The target is the DUF3343 domain-containing protein from Oceanirhabdus: MDKIYLITFKNTHDAIKGESIANKKNVKVRVMPTPTKITKSCGISLEMNHENMLILKEEIKKEKMNINNIYLIKNGEYISSEIDNI

The starting binder is a nanobody, numbered sequentially along its chain: QVQLVESGGGLVRTGGSLRLSCAASGSDSGMATVKWYRQAPGLQREWIATIITPAYTNYASSVEGRFTGSRENEETVYLYLNNLEPEDTAVYYCEVEMFPTRETYWGQGTQVTVSS

Here is the predicted structure of the unmutated complex.
Amino acid sequence: MDKIYLITFKNTHDAIKGESIANKKNVKVRVMPTPTKITKSCGISLEMNHENMLILKEEIKKEKMNINNIYLIKNGEYISSEIDNI
Amino acid sequence: QVQLVESGGGLVRTGGSLRLSCAASGSDSGMATVKWYRQAPGLQREWIATIITPAYTNYASSVEGRFTGSRENEETVYLYLNNLEPEDTAVYYCEVEMFPTRETYWGQGTQVTVSS
């Protein structure tokens, strides 16, 4: 099974910009409500597989995408992940 | 069983307008995320819009300012196509993620043809 990641944002404008960047890079993302298990911030998140997360990792490190947190989804749980460990 | 139907396509002149519709039926839940794509002959399918809430709508730069999406209700989303150009000629598709299953579905597509 491929690893699935969730990117959260501080506000809606950042989430919209994040989706736009993913689409420009031909990265398939699911735009979804932020799970209630996660700290309440922006209500919209991006979900993607590992290959696509690696592409977006570069955009995040270049500060082209402004994110809040990254989580690995494992067995229905959200595990906080540091970008350098992805 | 969930059934998606795109409609509203047709033949229009350059500068014309159309309203596309994406409608779902056969589910006990509503549309969560609606994305619009188009595919022109000989080209790859292109993302053009994402419509979730009034506060979350997003557009490809090629259509921003001309196309506007709106959610009519939990089962229907519209895409308004304004100031159409021949380059907008394509089959338009909606992709819908349904609550609570989070399954995605595609419609059959609706043809838009823009003449000079």

All structures and outcomes here are computed rather than measured, so read every effect on binding as a prediction.

What happens if we mutate the binder's Thr50 to Ile and Phe99 to Val? Thr50, in CDR2, lies against the target's Glu19 and hydrogen-bonds to it, while Phe99, in CDR3, has no consistent partner.

Prediction: The variant scores below the starting design, which remains the current lead. No reliable bound arrangement emerges. Isoleucine lacks the hydroxyl that bonded to the glutamate, a plausible cost, but either mutation could be responsible.

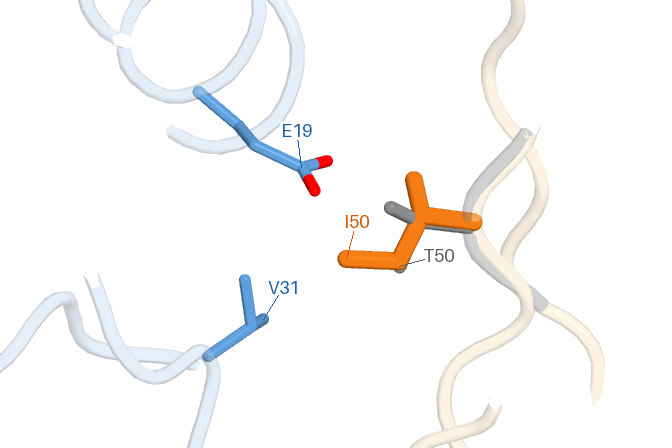
Thr50 to Ile is overlaid on the earlier pose, with the old side chain gray, the new one orange, and the target's Glu19 and Val31 blue. In every panel, a dashed line is a polar contact in that particular model; some don't hold up in repeat predictions, and the text doesn't count them.

How about Thr33 to Ser with Tyr56 to Trp? The binder's Thr33, in CDR1, hydrogen-bonds to the backbone of target Val31. Its Tyr56, in CDR2, sits among target Ala15, Ile16, Val31 and Ile44 and hydrogen-bonds to Glu19.

Prediction: This pair is far inferior by the score, and its placement on the target is uncertain. Tryptophan may be too bulky for the tyrosine's site, though the serine may also contribute.

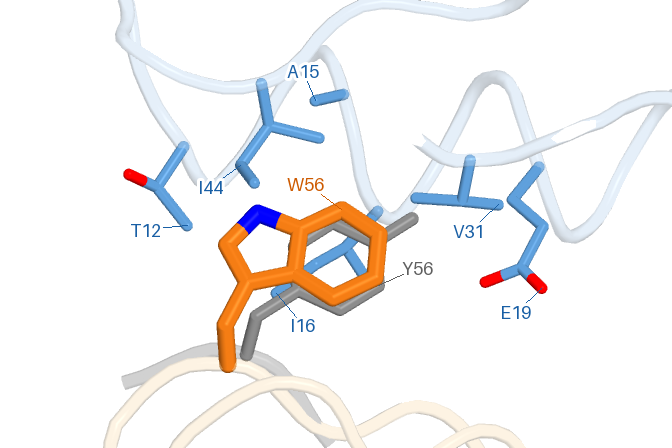
Tyr56 to Trp is overlaid on the earlier pose among target Ala15, Ile16, Glu19, Val31 and Ile44.

The binder's Pro100, in CDR3, makes no lasting contact with the target. What does Pro100 to Glu do?

Prediction: The variant is predicted to bind far more weakly, and it cannot be placed with confidence. Direct contacts do not explain this. Proline restricts the backbone, so it may hold the loop in a useful shape.

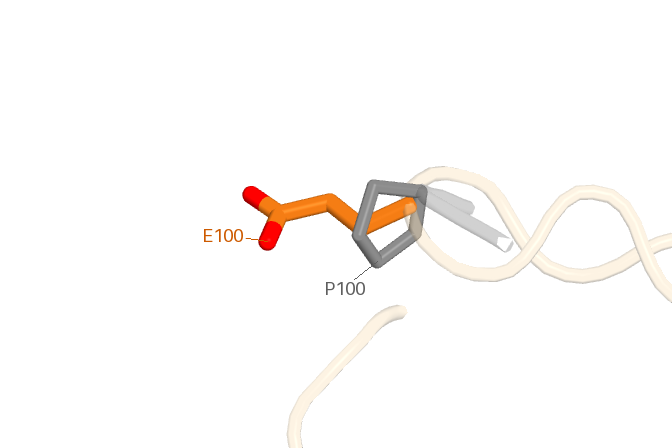
Pro100 to Glu is overlaid on the earlier pose, with no target residue near enough to draw.

The binder's Glu97, in CDR3, rests against target Arg30 and forms a salt bridge with it. What follows from Glu97 to Ser?

Prediction: It scores above the current lead and replaces it. Serine only grazes the arginine, but the binder's Phe99 now meets target Met32, and its Arg102 lies against target Glu47 in a salt bridge. Giving up one charge pair apparently lets the loop settle more favorably elsewhere.

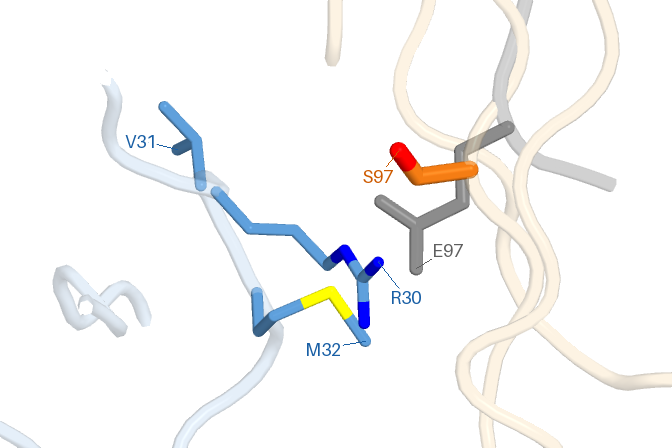
Glu97 to Ser is shown with target Arg30, Val31 and Met32.

With Ser97 carried forward in the binder, what about Met31 to Glu? This CDR1 methionine leans on target Pro33.

Prediction: The variant is superior by the score and becomes the current lead. The new glutamate has no consistent target partner, so the contacts leave the gain unexplained. A charged side chain may simply suit a position that can face water.

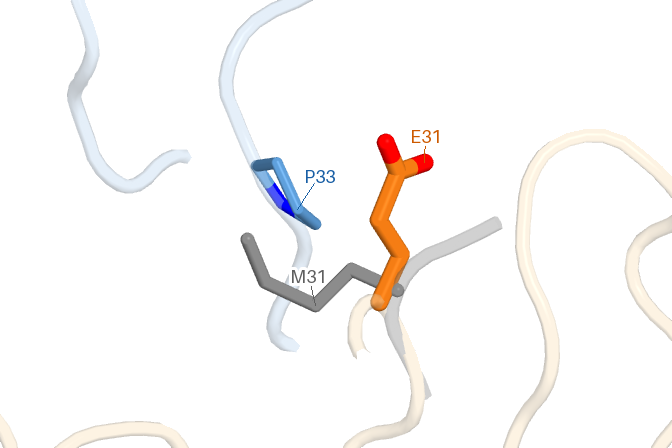
Met31 to Glu appears beside target Pro33.

How does Met98 to Glu fare, given that this CDR3 methionine only brushes target Arg30?

Prediction: It scores about level with the current lead and is not kept. The glutamate finds no stable partner, and the binder's Phe99 loses a contact with target Pro33. Placing an acid near an arginine evidently does not guarantee a salt bridge.

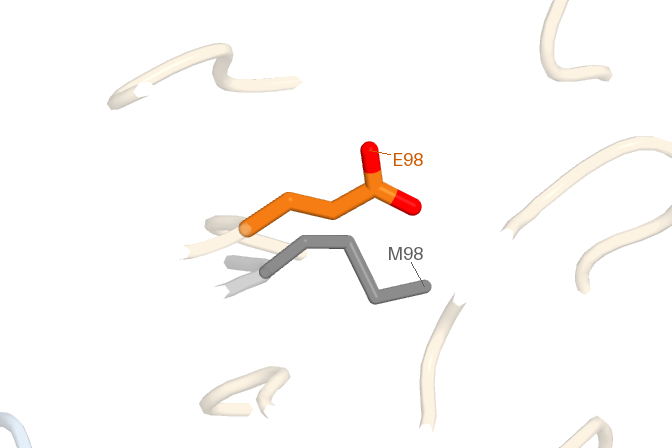
Met98 to Glu is shown with no target residue close enough to draw.

Suppose we change Thr57 to Ser and Phe99 to Pro. The binder's Thr57, in CDR2, skims target Ile16, while its Phe99 by now covers target Arg30, Met32 and Pro33. Which way does the score go?

Prediction: The variant scores below the current lead. Serine keeps the same faint contact, but proline only grazes target Arg30. Other contacts shift both ways: the binder's Thr101, for example, gains a backbone hydrogen bond to that arginine, while its Arg102 stops resting on it. Losing the aromatic ring is the likeliest cost, though it is not isolated.

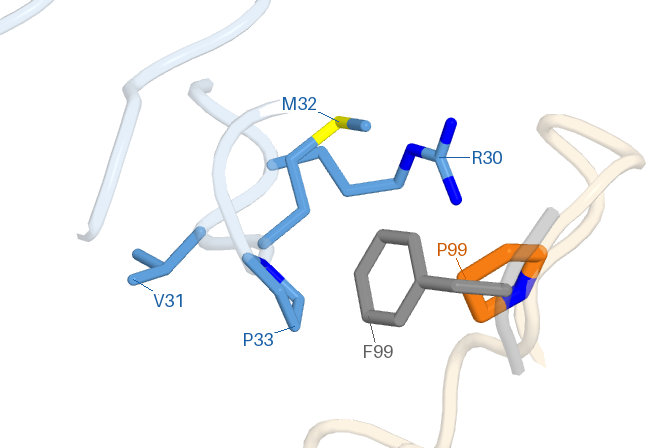
Phe99 to Pro is shown against target Arg30, Val31, Met32 and Pro33.

What if Thr50 to Ile comes with Phe99 to Asn? The binder's threonine hydrogen-bonds to target Glu19, and its phenylalanine lies over target Arg30, Met32 and Pro33.

Prediction: This variant is far inferior by the score, and the nanobody docks differently. The isoleucine now touches target Ile44, while the asparagine retains only target Arg30. Removing a hydrogen bond and a broad nonpolar contact together probably leaves too little to hold the earlier arrangement.

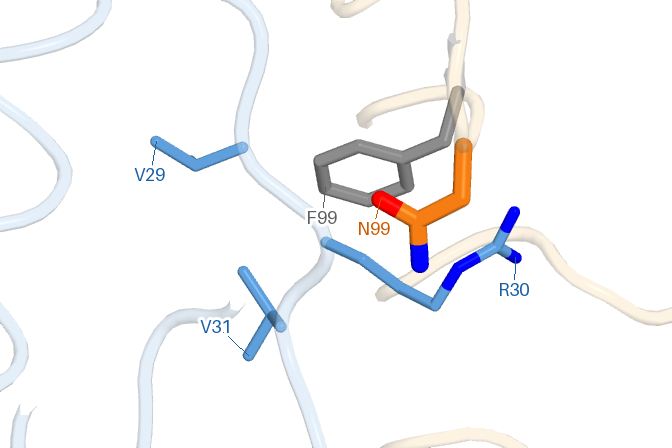
Phe99 to Asn is shown near target Val29, Arg30 and Val31, with the old binder overlaid on the new pose.

What would you expect from Thr50 to His and Arg102 to His? The binder's Thr50 bonds to target Glu19. Its Arg102, in CDR3, lies against the like-charged target Arg30 and forms a salt bridge with target Glu47.

Prediction: The pair is predicted to bind much more weakly, with no dependable model of the complex. Histidine is mostly neutral, so it could ease the repulsion but would probably forfeit the salt bridge. Its ring may also crowd the threonine's site.

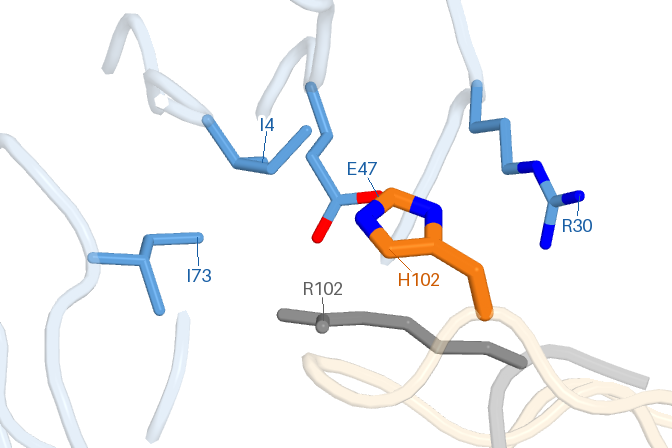
Arg102 to His appears with target Ile4, Arg30, Glu47 and Ile73.

How does Tyr56 to Trp fare alongside Asn58 to Leu? The binder's Tyr56 now touches target Thr12, Ala15, Ile16, Val31 and Ile44, bonding to Glu19 and the Ala15 backbone. Its CDR2 neighbor Asn58 rests on target Ile16 and hydrogen-bonds to that residue's backbone, Glu19 and Ser20.

Prediction: It scores far below the current lead, and no convincing pose is found. Neither replacement is likely to reproduce this hydrogen-bond network along the target's helix.

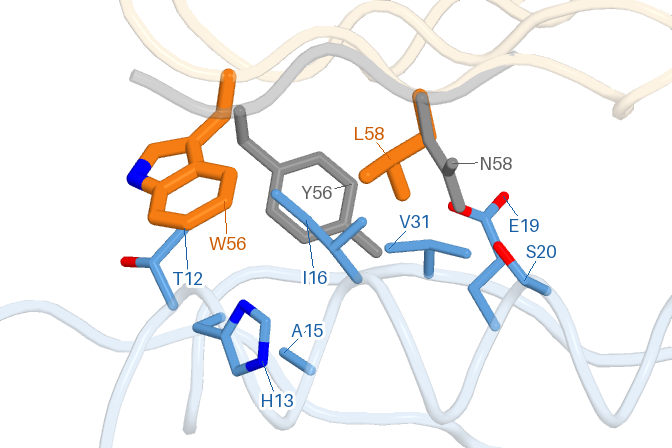
Tyr56 to Trp and Asn58 to Leu are overlaid on the earlier pose near target Ala15, Ile16, Glu19 and Ser20.

And Tyr56 to Leu with Glu95 to Ile? The binder's tyrosine has the contacts just described, and its Glu95, in CDR3, forms a salt bridge with target Lys28.

Prediction: By the score this variant is far inferior, and its position on the target is unresolved. Both new side chains are purely hydrocarbon, so lost hydrogen bonds, a lost charge pair or both could account for the drop.

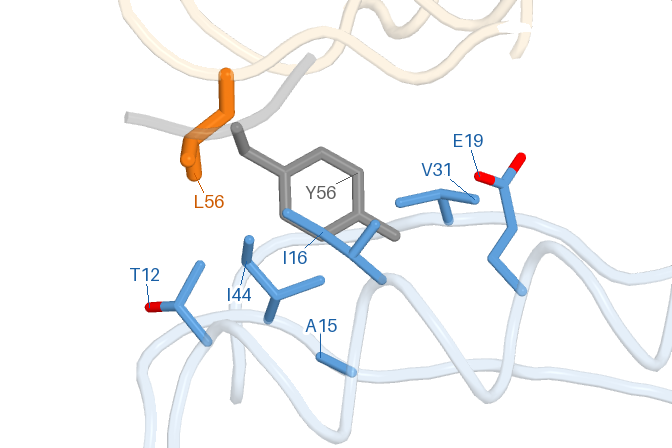
Tyr56 to Leu is shown among target Ala15, Ile16, Glu19, Val31 and Ile44.

The binder's Ser97 and Thr104, both in CDR3, scarcely reach target Arg30. What comes of Ser97 to Asn with Thr104 to Asp?

Prediction: The variant is predicted to bind more tightly, and both mutations enter the current lead. The asparagine lies against the arginine, and the aspartate forms a salt bridge with it. The binder's Thr50 also gains target Val31, while its Ile52 and Phe99 lose target Ile44 and Arg30, respectively. The new charge pair is a plausible reason, but the credit cannot be divided.

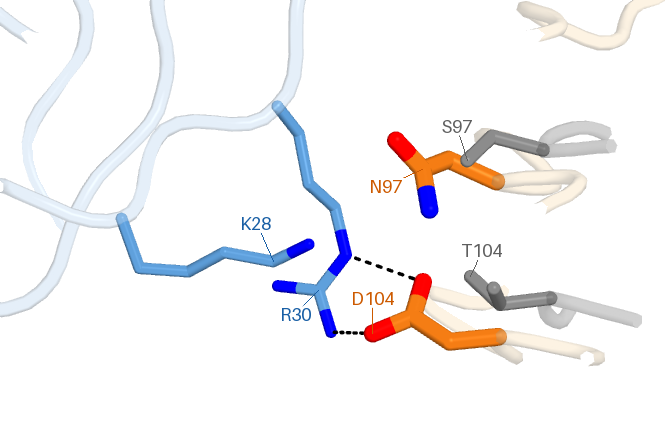
Ser97 to Asn and Thr104 to Asp appear with target Lys28 and Arg30.

What does Tyr56 to Met do by itself? The binder's tyrosine still spans target Thr12, Ala15, Ile16, Val31 and Ile44, with hydrogen bonds to Glu19 and the Ala15 backbone.

Prediction: It scores far below the current lead. Methionine keeps only target Thr12 and Ile44 and makes neither hydrogen bond. A new salt bridge from binder Asp104 to target Lys28 does not compensate. This single mutation shows that the tyrosine matters in the model, probably through both shape and hydrogen bonding.

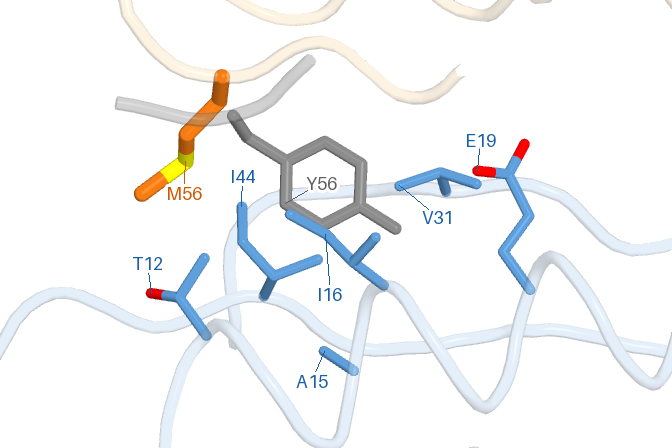
Tyr56 to Met is shown with target Thr12, Ala15, Ile16, Glu19, Val31 and Ile44.

The binder's Ile52, in CDR2, touches target Val31 and Pro33. Where does Ile52 to Phe land?

Prediction: The score is essentially unchanged, so the current lead stays. The ring adds target Met32 and Ile44, and binder Met98 gains a backbone hydrogen bond to target Arg30, while binder Thr50 loses target Val31. The site seems to tolerate extra bulk without rewarding it.

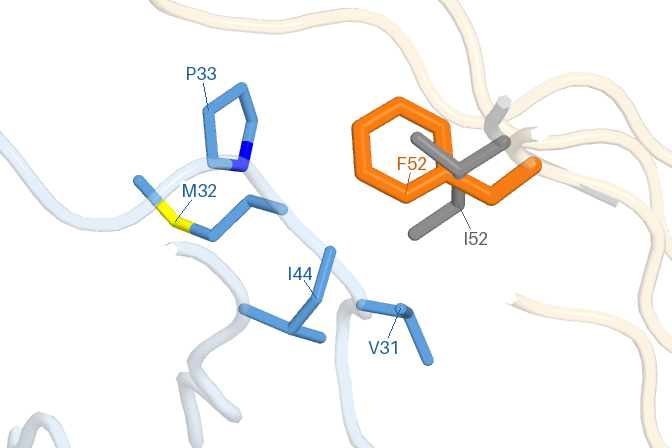
Ile52 to Phe appears against target Val31, Met32, Pro33 and Ile44.

What about Ile52 to Leu together with Asn97 to Gln? The binder's isoleucine meets target Val31 and Pro33, and its asparagine lies against target Arg30.

Prediction: This variant is superior by the score and becomes the current lead. Leucine touches target Met32 and Pro33, while glutamine keeps target Arg30 and hydrogen-bonds to the Val29 backbone. The binder's Lys35 gains a salt bridge with target Glu19, and its Met98 a backbone hydrogen bond to target Arg30. Like-charge encounters at binder Lys35 and Arg102 disappear, as does the contact of binder Tyr56 with target Thr12. Glutamine's longer reach may help, though neither mutation is tested alone.

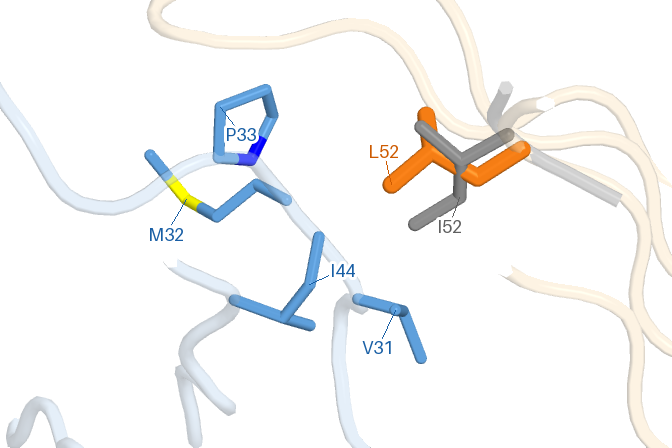
Ile52 to Leu is shown beside target Val31, Met32, Pro33 and Ile44.

How do Tyr56 to Phe and Arg102 to Leu fare together? The binder's tyrosine hydrogen-bonds to target Ala15 and Glu19 from its nonpolar site. Its arginine touches target Arg30 and Glu47, with a backbone hydrogen bond to the former and a salt bridge to the latter.

Prediction: The variant is predicted to bind more weakly. Phenylalanine preserves and extends the ring's packing but makes no hydrogen bonds, and leucine merely rests on target Arg30. The missing polar interactions, at either position or both, probably explain the decline.

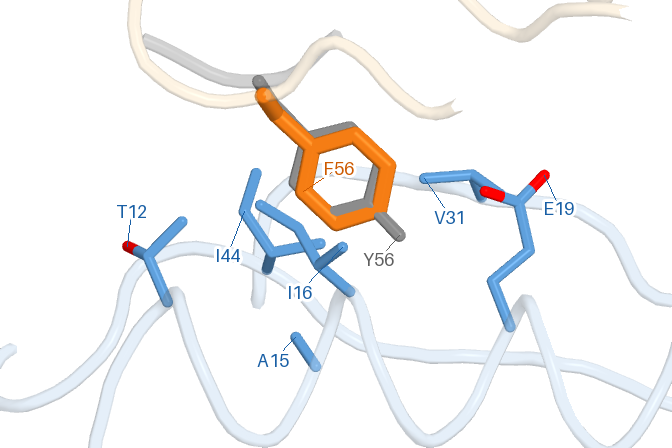
Tyr56 to Phe appears among target Thr12, Ala15, Ile16, Glu19, Val31 and Ile44.

What happens with Thr50 to Arg and Glu95 to Leu? The binder's Thr50 hydrogen-bonds to target Glu19, and its Glu95 pairs with target Lys28.

Prediction: The variant scores far below the current lead. Arginine forms a salt bridge with target Glu19 and touches target Val31, but binder Lys35 loses its own bridge to that glutamate, and binder Tyr56 lets go of target Ala15. Leucine finds no steady partner. The long arginine may disrupt an established network, with the lost lysine pairing as another possible cost.

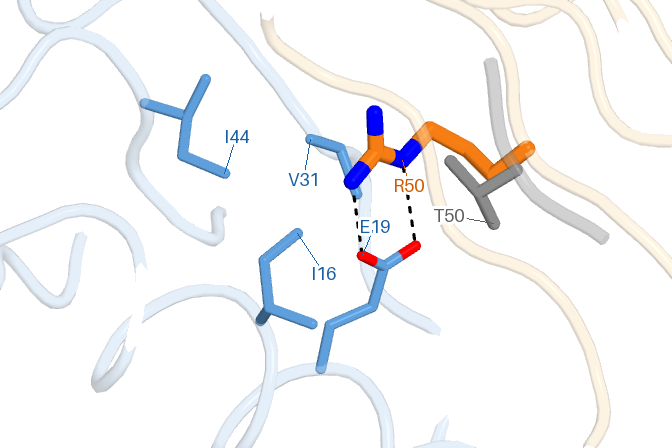
Thr50 to Arg is shown with target Ile16, Glu19, Val31 and Ile44.

The best design overall carries Met31 to Glu, Ile52 to Leu, Glu97 to Gln and Thr104 to Asp. It scores far above the start, and its interface is predicted with confidence.

Its sequence is: QVQLVESGGGLVRTGGSLRLSCAASGSDSGEATVKWYRQAPGLQREWIATILTPAYTNYASSVEGRFTGSRENEETVYLYLNNLEPEDTAVYYCEVQMFPTREDYWGQGTQVTVSS

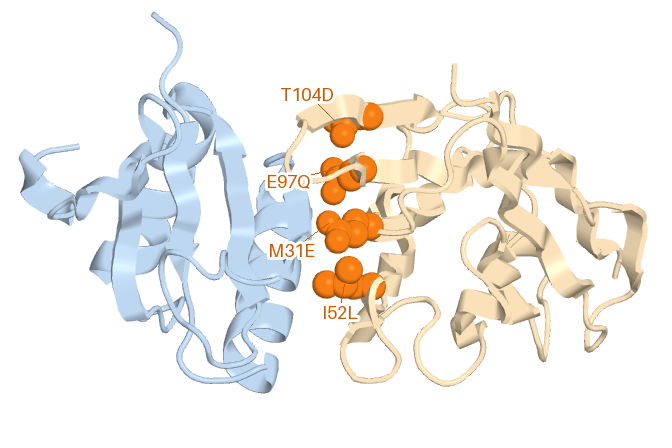
The final complex shows the target in pale blue and the binder in pale orange, with side chains that differ from the start as orange spheres.

So what does this target want from a binder? Along its helix, the predictions favor a close-fitting polar network around target Glu19, supplied by the binder's Lys35, Thr50, Tyr56 and Asn58. The case for Tyr56 is clearest: its ring fills a nonpolar site while its hydroxyl makes hydrogen bonds. Support for a small hydroxyl side chain at 50 and an amide at 58 comes only from paired mutations.

Along the target's strand and adjoining loop, the predictions favor hydrogen bonds to the Val29 and Val31 backbone, made by binder Lys35, Gln97 and Thr33. They favor nonpolar side chains at binder positions 52 and 99 over target Met32 and Pro33, and a neutral polar residue at binder position 97. Complementary charges complete the interface, with binder Glu95, Asp104 and Arg102 facing target Lys28, Arg30 and Glu47, respectively.

The predictions argue against replacing the binder's Tyr56, enlarging its Thr50, stripping the ring from its Phe99 or exchanging its Pro100 for an acid, even though that proline has no steady target contact. They also argue against judging a salt bridge in isolation, since its value appears to depend on what happens to the contacts around it.